# Refining an antibody against a fungal cytochrome b5 domain

The target is a fungal cytochrome b5 heme-binding domain-containing protein.

Target sequence: MGKTFSAAEVNKHKSAESAWTIVDGGVYDVTEFLEDHPGGKKILLNSCGKDSSDSFWKFHSKKILTKTAAKMLIGSVEGQAKL

Starting antibody Fv, numbered sequentially along each chain: VH: QVQLVQSGAEVKKPGSSVKVSCKASGGTDKYLKISWVRQAPGQGLEWMGWIILTLDVTNYAQKFQGRVIITADESSNTAYMELNSLKSEDTAVYYCAKMFRKRINVPTGTYDSYIDIWGQGTMVTVSS VL: DIVLTQTPLSLPVSLGDQASISCRSSQSLVDSYGNTNFHWYLQKPGQSPKLLIYKVSNRASGVPDRFSGSGSGTDFTLKISRVEAEDLGVYFCSQNLNGLRITFGAGTKLELK

Modelled complex:
Amino acid sequence: MGKTFSAAEVNKHKSAESAWTIVDGGVYDVTEFLEDHPGGKKILLNSCGKDSSDSFWKFHSKKILTKTAAKMLIGSVEGQAKL
Amino acid sequence: QVQLVQSGAEVKKPGSSVKVSCKASGGTDKYLKISWVRQAPGQGLEWMGWIILTLDVTNYAQKFQGRVIITADESSNTAYMELNSLKSEDTAVYYCAKMFRKRINVPTGTYDSYIDIWGQGTMVTVSS
Amino acid sequence: DIVLTQTPLSLPVSLGDQASISCRSSQSLVDSYGNTNFHWYLQKPGQSPKLLIYKVSNRASGVPDRFSGSGSGTDFTLKISRVEAEDLGVYFCSQNLNGLRITFGAGTKLELK
Repeated sequence: MGKTFSAAEVNKHKSAESAWTIVDGGVYDVTEFLEDHPGGKKILLNSCGKDSSDSFWKFHSKKILTKTAAKMLIGSVEGQAKL
Repeated sequence: QVQLVQSGAEVKKPGSSVKVSCKASGGTDKYLKISWVRQAPGQGLEWMGWIILTLDVTNYAQKFQGRVIITADESSNTAYMELNSLKSEDTAVYYCAKMFRKRINVPTGTYDSYIDIWGQGTMVTVSS
Repeated sequence: DIVLTQTPLSLPVSLGDQASISCRSSQSLVDSYGNTNFHWYLQKPGQSPKLLIYKVSNRASGVPDRFSGSGSGTDFTLKISRVEAEDLGVYFCSQNLNGLRITFGAGTKLELK
């Protein structure tokens, strides 16, 4: 994905209407996944609008990021071109 | 319209495993969600778990946690349910079922989600 | 898990009768957005279950209007205004309040007297 977003832009997306999160520099649109998140809608939503890398890795394997979350990737955060 | 076709009946010995397949045809769901539900002879319906095929995300009923493994092959649009350490009380018809999933309220992110289409069922008999 | 209790478990009828089946939930099935995640399924003899009514009162495609669902919160009712032979079978209520876990009632067998 070539598109980048500021942290401020990502911070606008922390509601059930539009929910984004950052994991290792990647920006993921999880809006349509909220209802199906096995850990709960509220928990996932509370991680949106910000960098959730630490929380993500406490509970998920690399396979979750590269397989499941990859389907929701929309770009990267400014100042972190990779991760 | 989506159709679900399951693998054929199986006879198994106690202690073994069974893997039932469920092929979905038709439909264009971005997040195809398949539940597995079983019904012992003369008994009611018992939900076992679901999978979202493209995401490989699963959720299991507590009763089956640790004994059931639900997987999918996205390229063939097929879900699988594997039940391990079979006992005679696992004798049942095993159904796969497609879950309807449609966003009904954009601001709240609320979805309708319920079972709407059932496969034909697979009889699994566990006997010595 | 949420427990659904159906009554009666067996409902003998004559063709043409009105029938009523109840389902009670161990907790409210209304989510935080006001949606009620409660459904009815019919399993005719020798067949897979089929969706009959979704979200309390909405008839699935092809379901005749003699079927009606009602209820709120924890108490739900399925009514058949005039039972026909094709209506015989086992009726299951179901819930999926969180979208994550599903439970079913024990079933009500609608059968001829």

All structures and binding changes here are computed, not measured, and reflect how a prediction model rates each variant's interface.

## 1. Heavy-chain Thr54Ser + Pro107Arg

Thr54Ser + Pro107Arg is predicted to improve binding. In CDR-H2, Ser54 keeps the backbone hydrogen bond that threonine made to target Lys71. In CDR-H3, Pro107 only grazed target Ala16 and Glu17, whereas Arg107 forms a backbone-to-backbone hydrogen bond with Glu17. Replacing proline frees a backbone NH and adds flexibility, which may help, though neither mutation is tested alone. This design becomes the template.

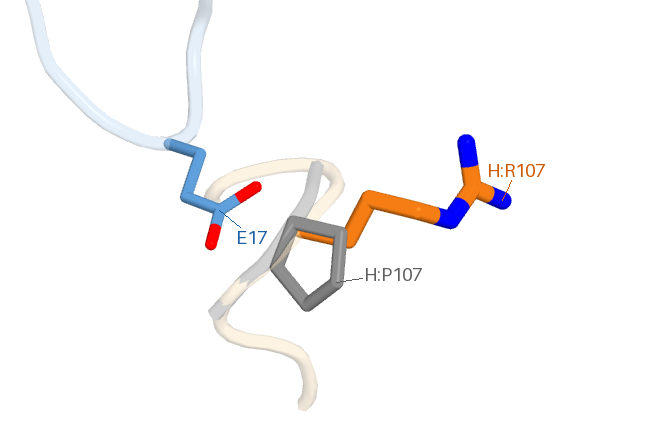
Heavy-chain Pro107Arg beside target Glu17, with the old side chain gray, the new one orange and the target blue. Each close-up shows one of several predicted models, with close polar atoms joined by dashes; the text goes by what most predictions agree on, which may be fewer bonds.

## 2. Heavy-chain Arg103Tyr

With Arg103Tyr, the modelled interaction gets weaker. This CDR-H3 arginine lightly touched target Thr31 and Glu32, and tyrosine instead hydrogen-bonds to the backbone of target Ala16. Heavy-chain Asp56 gains a salt bridge with target Lys63 and heavy-chain Tyr111 a hydrogen bond to target Asp36, but heavy-chain Thr108 loses its backbone bond to target Lys41. Removing positive charge near an acidic surface may outweigh the gains. The template stays.

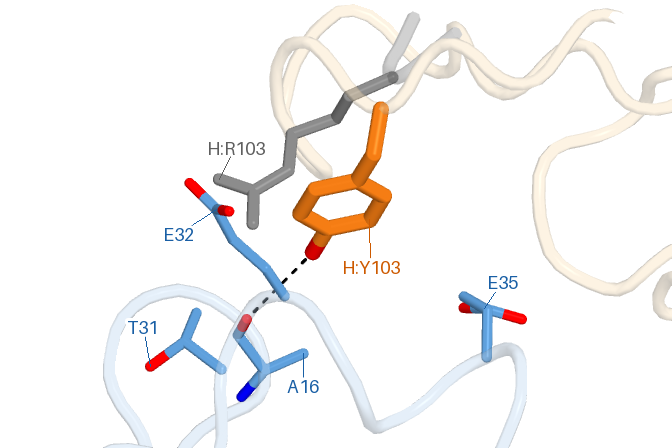
Heavy-chain Arg103Tyr with target Ala16, Thr31, Glu32 and Glu35.

## 3. Heavy-chain Val57Ile

Val57Ile is computed to be unfavorable and is dropped. Both side chains at this CDR-H2 position rest against target Phe33, Pro38 and Thr68, and heavy-chain Val106 even gains contact with target Glu17. The contacts do not explain the result, though isoleucine's extra carbon may crowd a space that valine already fills.

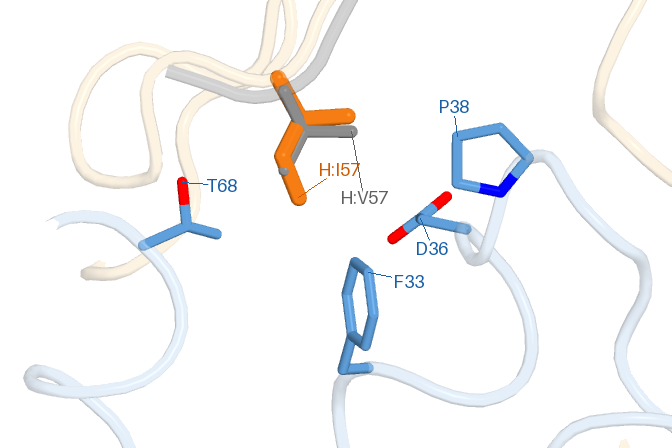
Heavy-chain Val57Ile with target Phe33, Asp36, Pro38 and Thr68.

## 4. Light-chain Gly99Ser

The Gly99Ser design is more likely to bind, by the model. Glycine in CDR-L3 had no stable contact, while serine sits against Glu35 on a target helix. Heavy-chain Val106 also picks up contact with target Glu17. A small hydroxyl-bearing side chain plausibly fills a gap while suiting the polar surroundings. The template now includes Ser99.

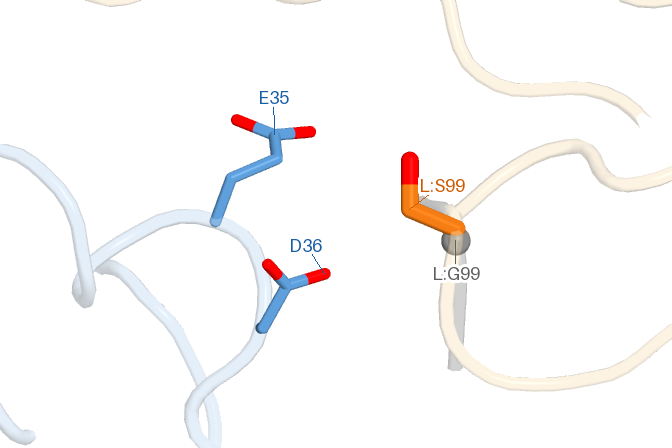
Light-chain Gly99Ser with target Glu35 and Asp36.

## 5. Light-chain Asn35Gln

Asn35Gln leaves predicted binding about the same. Neither amide at this CDR-L1 position engages the target consistently, so the added length appears to offer nothing. The template keeps asparagine.

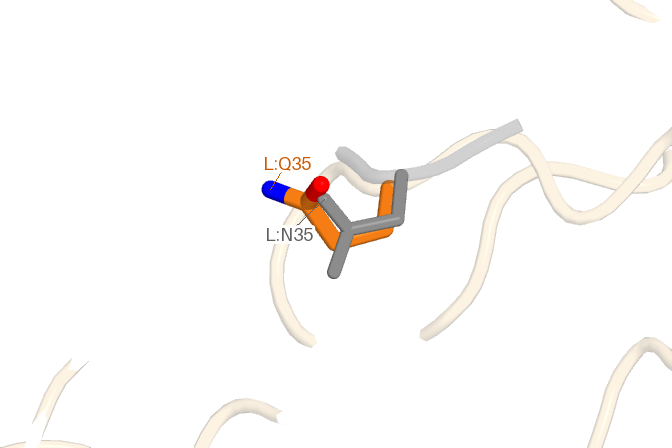
Heavy-chain residues aside, this close-up centers on light-chain Asn35Gln, with no target residue near enough to draw.

## 6. Heavy-chain Trp50Asn

Trp50Asn is predicted to impair binding. The CDR-H2 tryptophan lay against target Asp36, and the much smaller asparagine makes no lasting contact. The broad ring probably supplies packing surface and may also brace neighboring loops. Trp50 is retained.

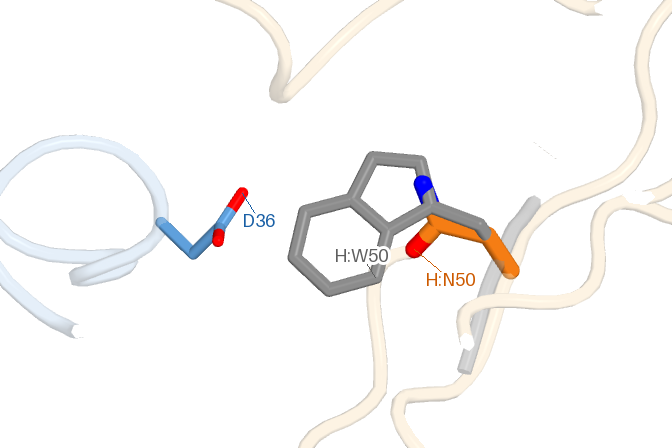
Heavy-chain Trp50Asn with target Asp36.

## 7. Heavy-chain Gly109Gln

The model finds the Gly109Gln design less likely to bind. Glutamine keeps this CDR-H3 position's backbone hydrogen bond to target Lys41 and adds packing against target Thr31. Heavy-chain Arg103 gains a salt bridge with target Glu32, while heavy-chain Arg107 and light-chain Ser99 gain hydrogen bonds to target Glu17 and Glu35, respectively.

However, heavy-chain Tyr31, Arg101 and Val106 lose their packing against target Glu32, Asp36 and Glu17, respectively. Such widespread change suggests that the loop shifts to accommodate a side chain, so new bonds need not mean a better fit. The template is unchanged.

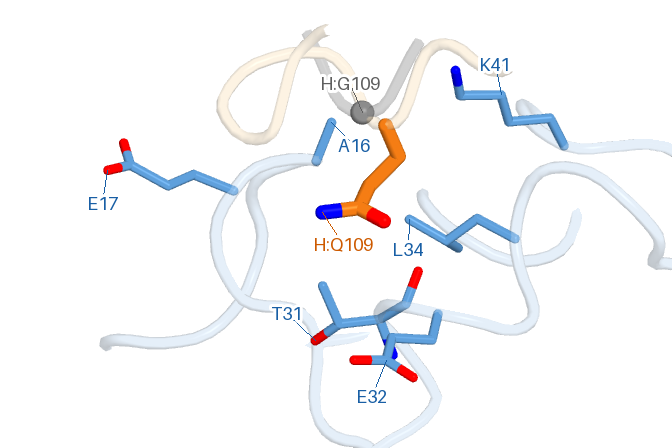
Heavy-chain Gly109Gln with target Ala16, Glu17, Thr31, Glu32, Leu34 and Lys41.

## 8. Heavy-chain Arg107Trp + light-chain Tyr33Val

Arg107Trp + Tyr33Val weakens the modelled interaction. Heavy-chain Trp107 packs against target Glu17, which arginine only brushes in the current template, but it removes a positive charge near that acid. In CDR-L1, Val33 loses the tyrosine's contact with target Lys41. Either change could be responsible, and neither is kept.

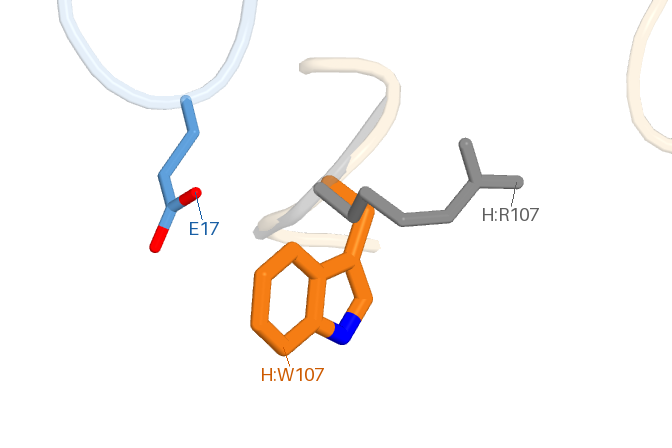
Heavy-chain Arg107Trp with target Glu17.

## 9. Heavy-chain Leu55Ile + light-chain Ser99Tyr

Leu55Ile + Ser99Tyr is computed to be strongly unfavorable. Heavy-chain Ile55 preserves leucine's packing against target Phe33 and Lys71 and its backbone bond to Thr68, and also reaches Met72. Light-chain Tyr99 still contacts target Glu35. The losses lie in CDR-H3, where Arg101 stops packing against target Asp36 and Gly109 loses its backbone bond to target Lys41. A bulky tyrosine or isoleucine's branching near the backbone might disturb the fit, but their effects cannot be separated. Both are discarded.

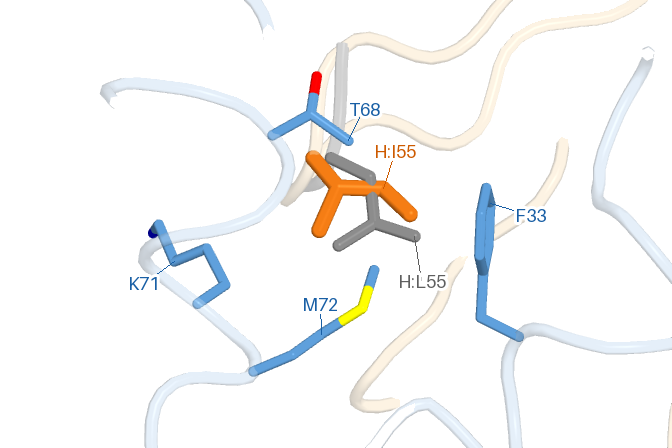
Heavy-chain Leu55Ile with target Phe33, Thr68, Lys71 and Met72.

## 10. Heavy-chain Lys30His + Tyr31Arg

Lys30His + Tyr31Arg is computed to be roughly neutral. In CDR-H1, His30 skims target Glu32 just as lysine did. Arg31 trades tyrosine's packing against Glu32 for glancing contacts with target Glu32, Phe33 and Met72. It forms no salt bridge, so merely placing arginine near an acid seems insufficient. The template stands.

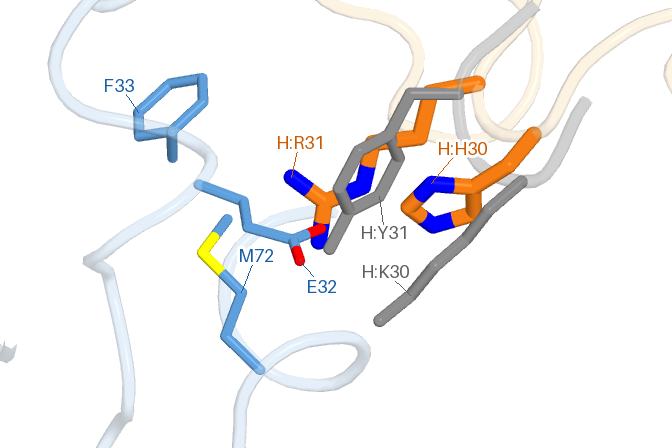
Heavy-chain Tyr31Arg + Lys30His with target Glu32, Phe33 and Met72.

## 11. Heavy-chain Arg103Asn

Arg103Asn makes binding less likely, by the model. Arginine's light contacts with target Ala16, Glu17 and Thr31 disappear. Heavy-chain Leu55 gains target Met72, but heavy-chain Arg101 loses packing against target Asp36, and heavy-chain Gly109 loses its bond to target Lys41. Both tyrosine and asparagine fare worse here, suggesting that arginine's charge and flexible reach matter despite its modest contacts. Arg103 remains.

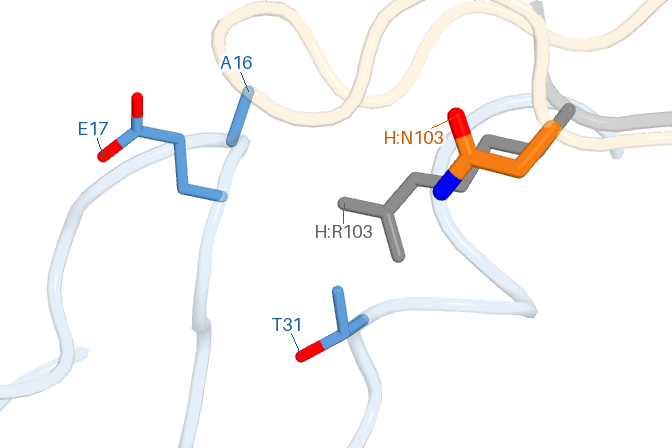
Heavy-chain Arg103Asn with target Ala16, Glu17 and Thr31.

## 12. Heavy-chain Leu53Ile + Ser113Arg

With Leu53Ile + Ser113Arg, the modelled interaction gets stronger. Position 53 in CDR-H2 has no stable target contact before or after. In CDR-H3, Arg113 forms a salt bridge with target Glu35, which serine did not engage. Heavy-chain Leu55 gains target Met72 and heavy-chain Arg107 regains its backbone bond with target Glu17, although heavy-chain Arg101 loses packing against target Asp36. The salt bridge is a plausible cause, but an indirect effect of Ile53 cannot be excluded. Both mutations enter the template.

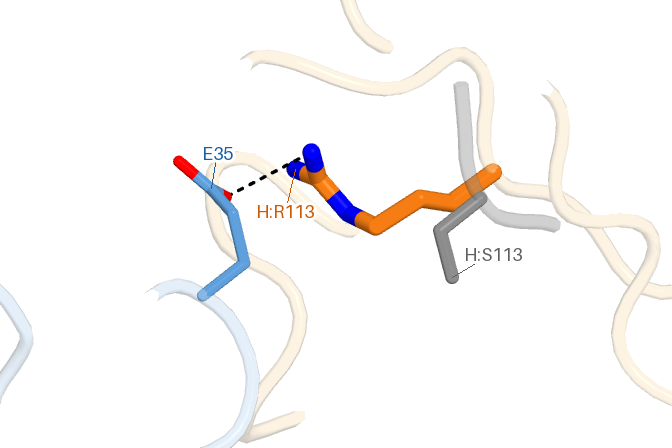
Heavy-chain Ser113Arg with target Glu35.

## 13. Light-chain Ser32Asp + Tyr33Asn

The modelled interaction hardly changes with Ser32Asp + Tyr33Asn. In CDR-L1, position 32 stays clear of the target, and Asn33 gives up tyrosine's now marginal contact with target Lys41. The ring seems dispensable in this template, but the pair is not adopted.

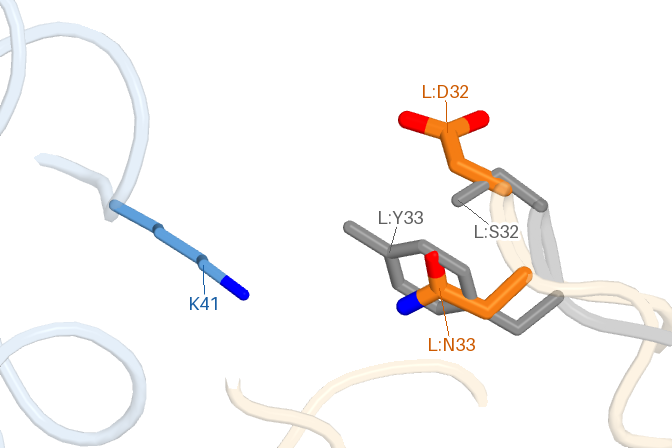
Light-chain Tyr33Asn + Ser32Asp with target Lys41.

## 14. Heavy-chain Phe100Tyr + light-chain Leu97Lys

Phe100Tyr + Leu97Lys has little predicted effect on binding. Neither position, in CDR-H3 and CDR-L3 respectively, holds a target contact before or after. Heavy-chain Arg107 loses its backbone bond with target Glu17 without evident cost. The template is kept.

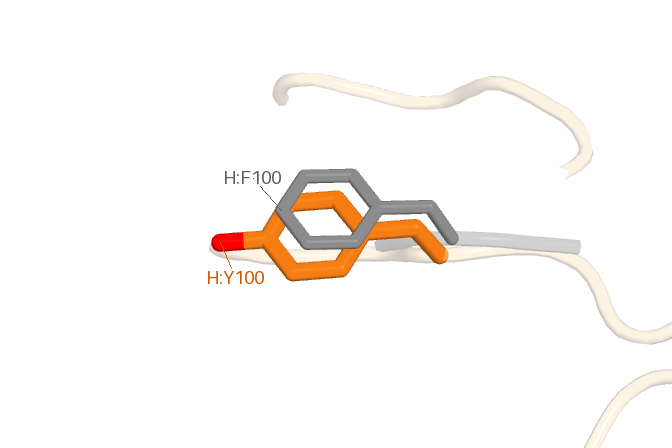
Heavy-chain Phe100Tyr, with no target residue close enough to appear.

## 15. Light-chain Asn98Asp + Ile102Ala

The Asn98Asp + Ile102Ala design is about as likely to bind as the template, by the model. Both CDR-L3 positions remain without stable target contacts. The bond between heavy-chain Arg107 and target Glu17 again disappears, suggesting that it is not essential. Neither mutation is carried forward.

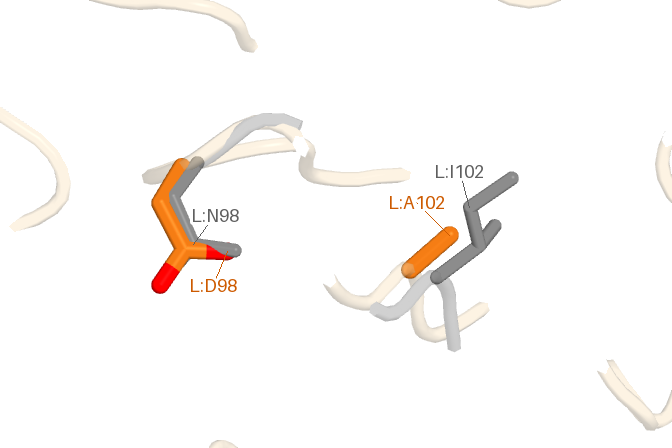
Light-chain Asn98Asp + Ile102Ala, with no target residue within drawing range.

## What the target wants from a binder

Design 12 is the best overall, combining heavy-chain Leu53Ile + Thr54Ser + Pro107Arg + Ser113Arg with light-chain Gly99Ser. It is predicted to be far more likely to bind than the starting antibody, and its interface is modelled with confidence.

Its sequence is: VH: QVQLVQSGAEVKKPGSSVKVSCKASGGTDKYLKISWVRQAPGQGLEWMGWIIISLDVTNYAQKFQGRVIITADESSNTAYMELNSLKSEDTAVYYCAKMFRKRINVRTGTYDRYIDIWGQGTMVTVSS VL: DIVLTQTPLSLPVSLGDQASISCRSSQSLVDSYGNTNFHWYLQKPGQSPKLLIYKVSNRASGVPDRFSGSGSGTDFTLKISRVEAEDLGVYFCSQNLNSLRITFGAGTKLELK

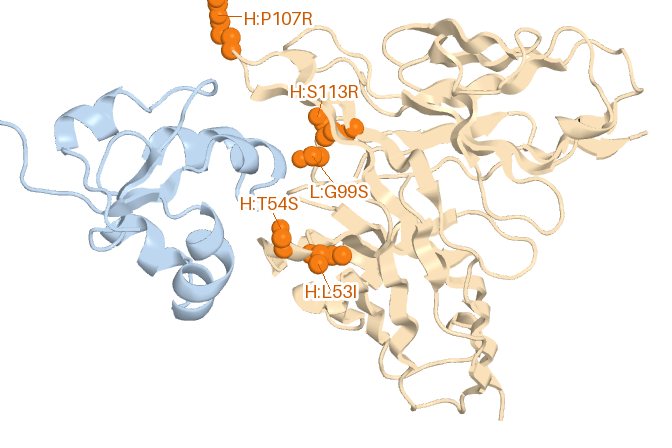
The final complex, with the target pale blue, the antibody pale orange and the side chains that differ from the start as orange spheres.

The predictions favor positive side chains that reach the target's acidic helix. Heavy-chain Lys33 and Arg101 form salt bridges with target Asp36, and heavy-chain Arg113 pairs with target Glu35. Small, polar light-chain Ser99 hydrogen-bonds to Asp36 and the Glu35 backbone. Arginine is also preferred at heavy-chain 103, where it bonds to the backbone of target Ala16. Opposite the target's Lys67 and Lys71, the charges reverse, with heavy-chain Asp56 and framework Glu74 as the respective partners.

Close packing completes the modelled interface. Heavy-chain Leu55 and Val57 cover the patch around target Phe33, heavy-chain Ile52 and light-chain Leu100 lie against target Asp36, and heavy-chain Tyr31 and Tyr111 meet target Glu32 and Glu35. Heavy-chain Thr108 and Gly109 hold target Lys41 through backbone bonds.

The predictions argue against enlarging heavy-chain Val57 or Gly109, shrinking heavy-chain Trp50, or removing the charge of heavy-chain Arg103. They weigh most heavily against combining heavy-chain Ile55 with light-chain Tyr99, while designs that change only positions with little or no target contact mostly show no computed gain.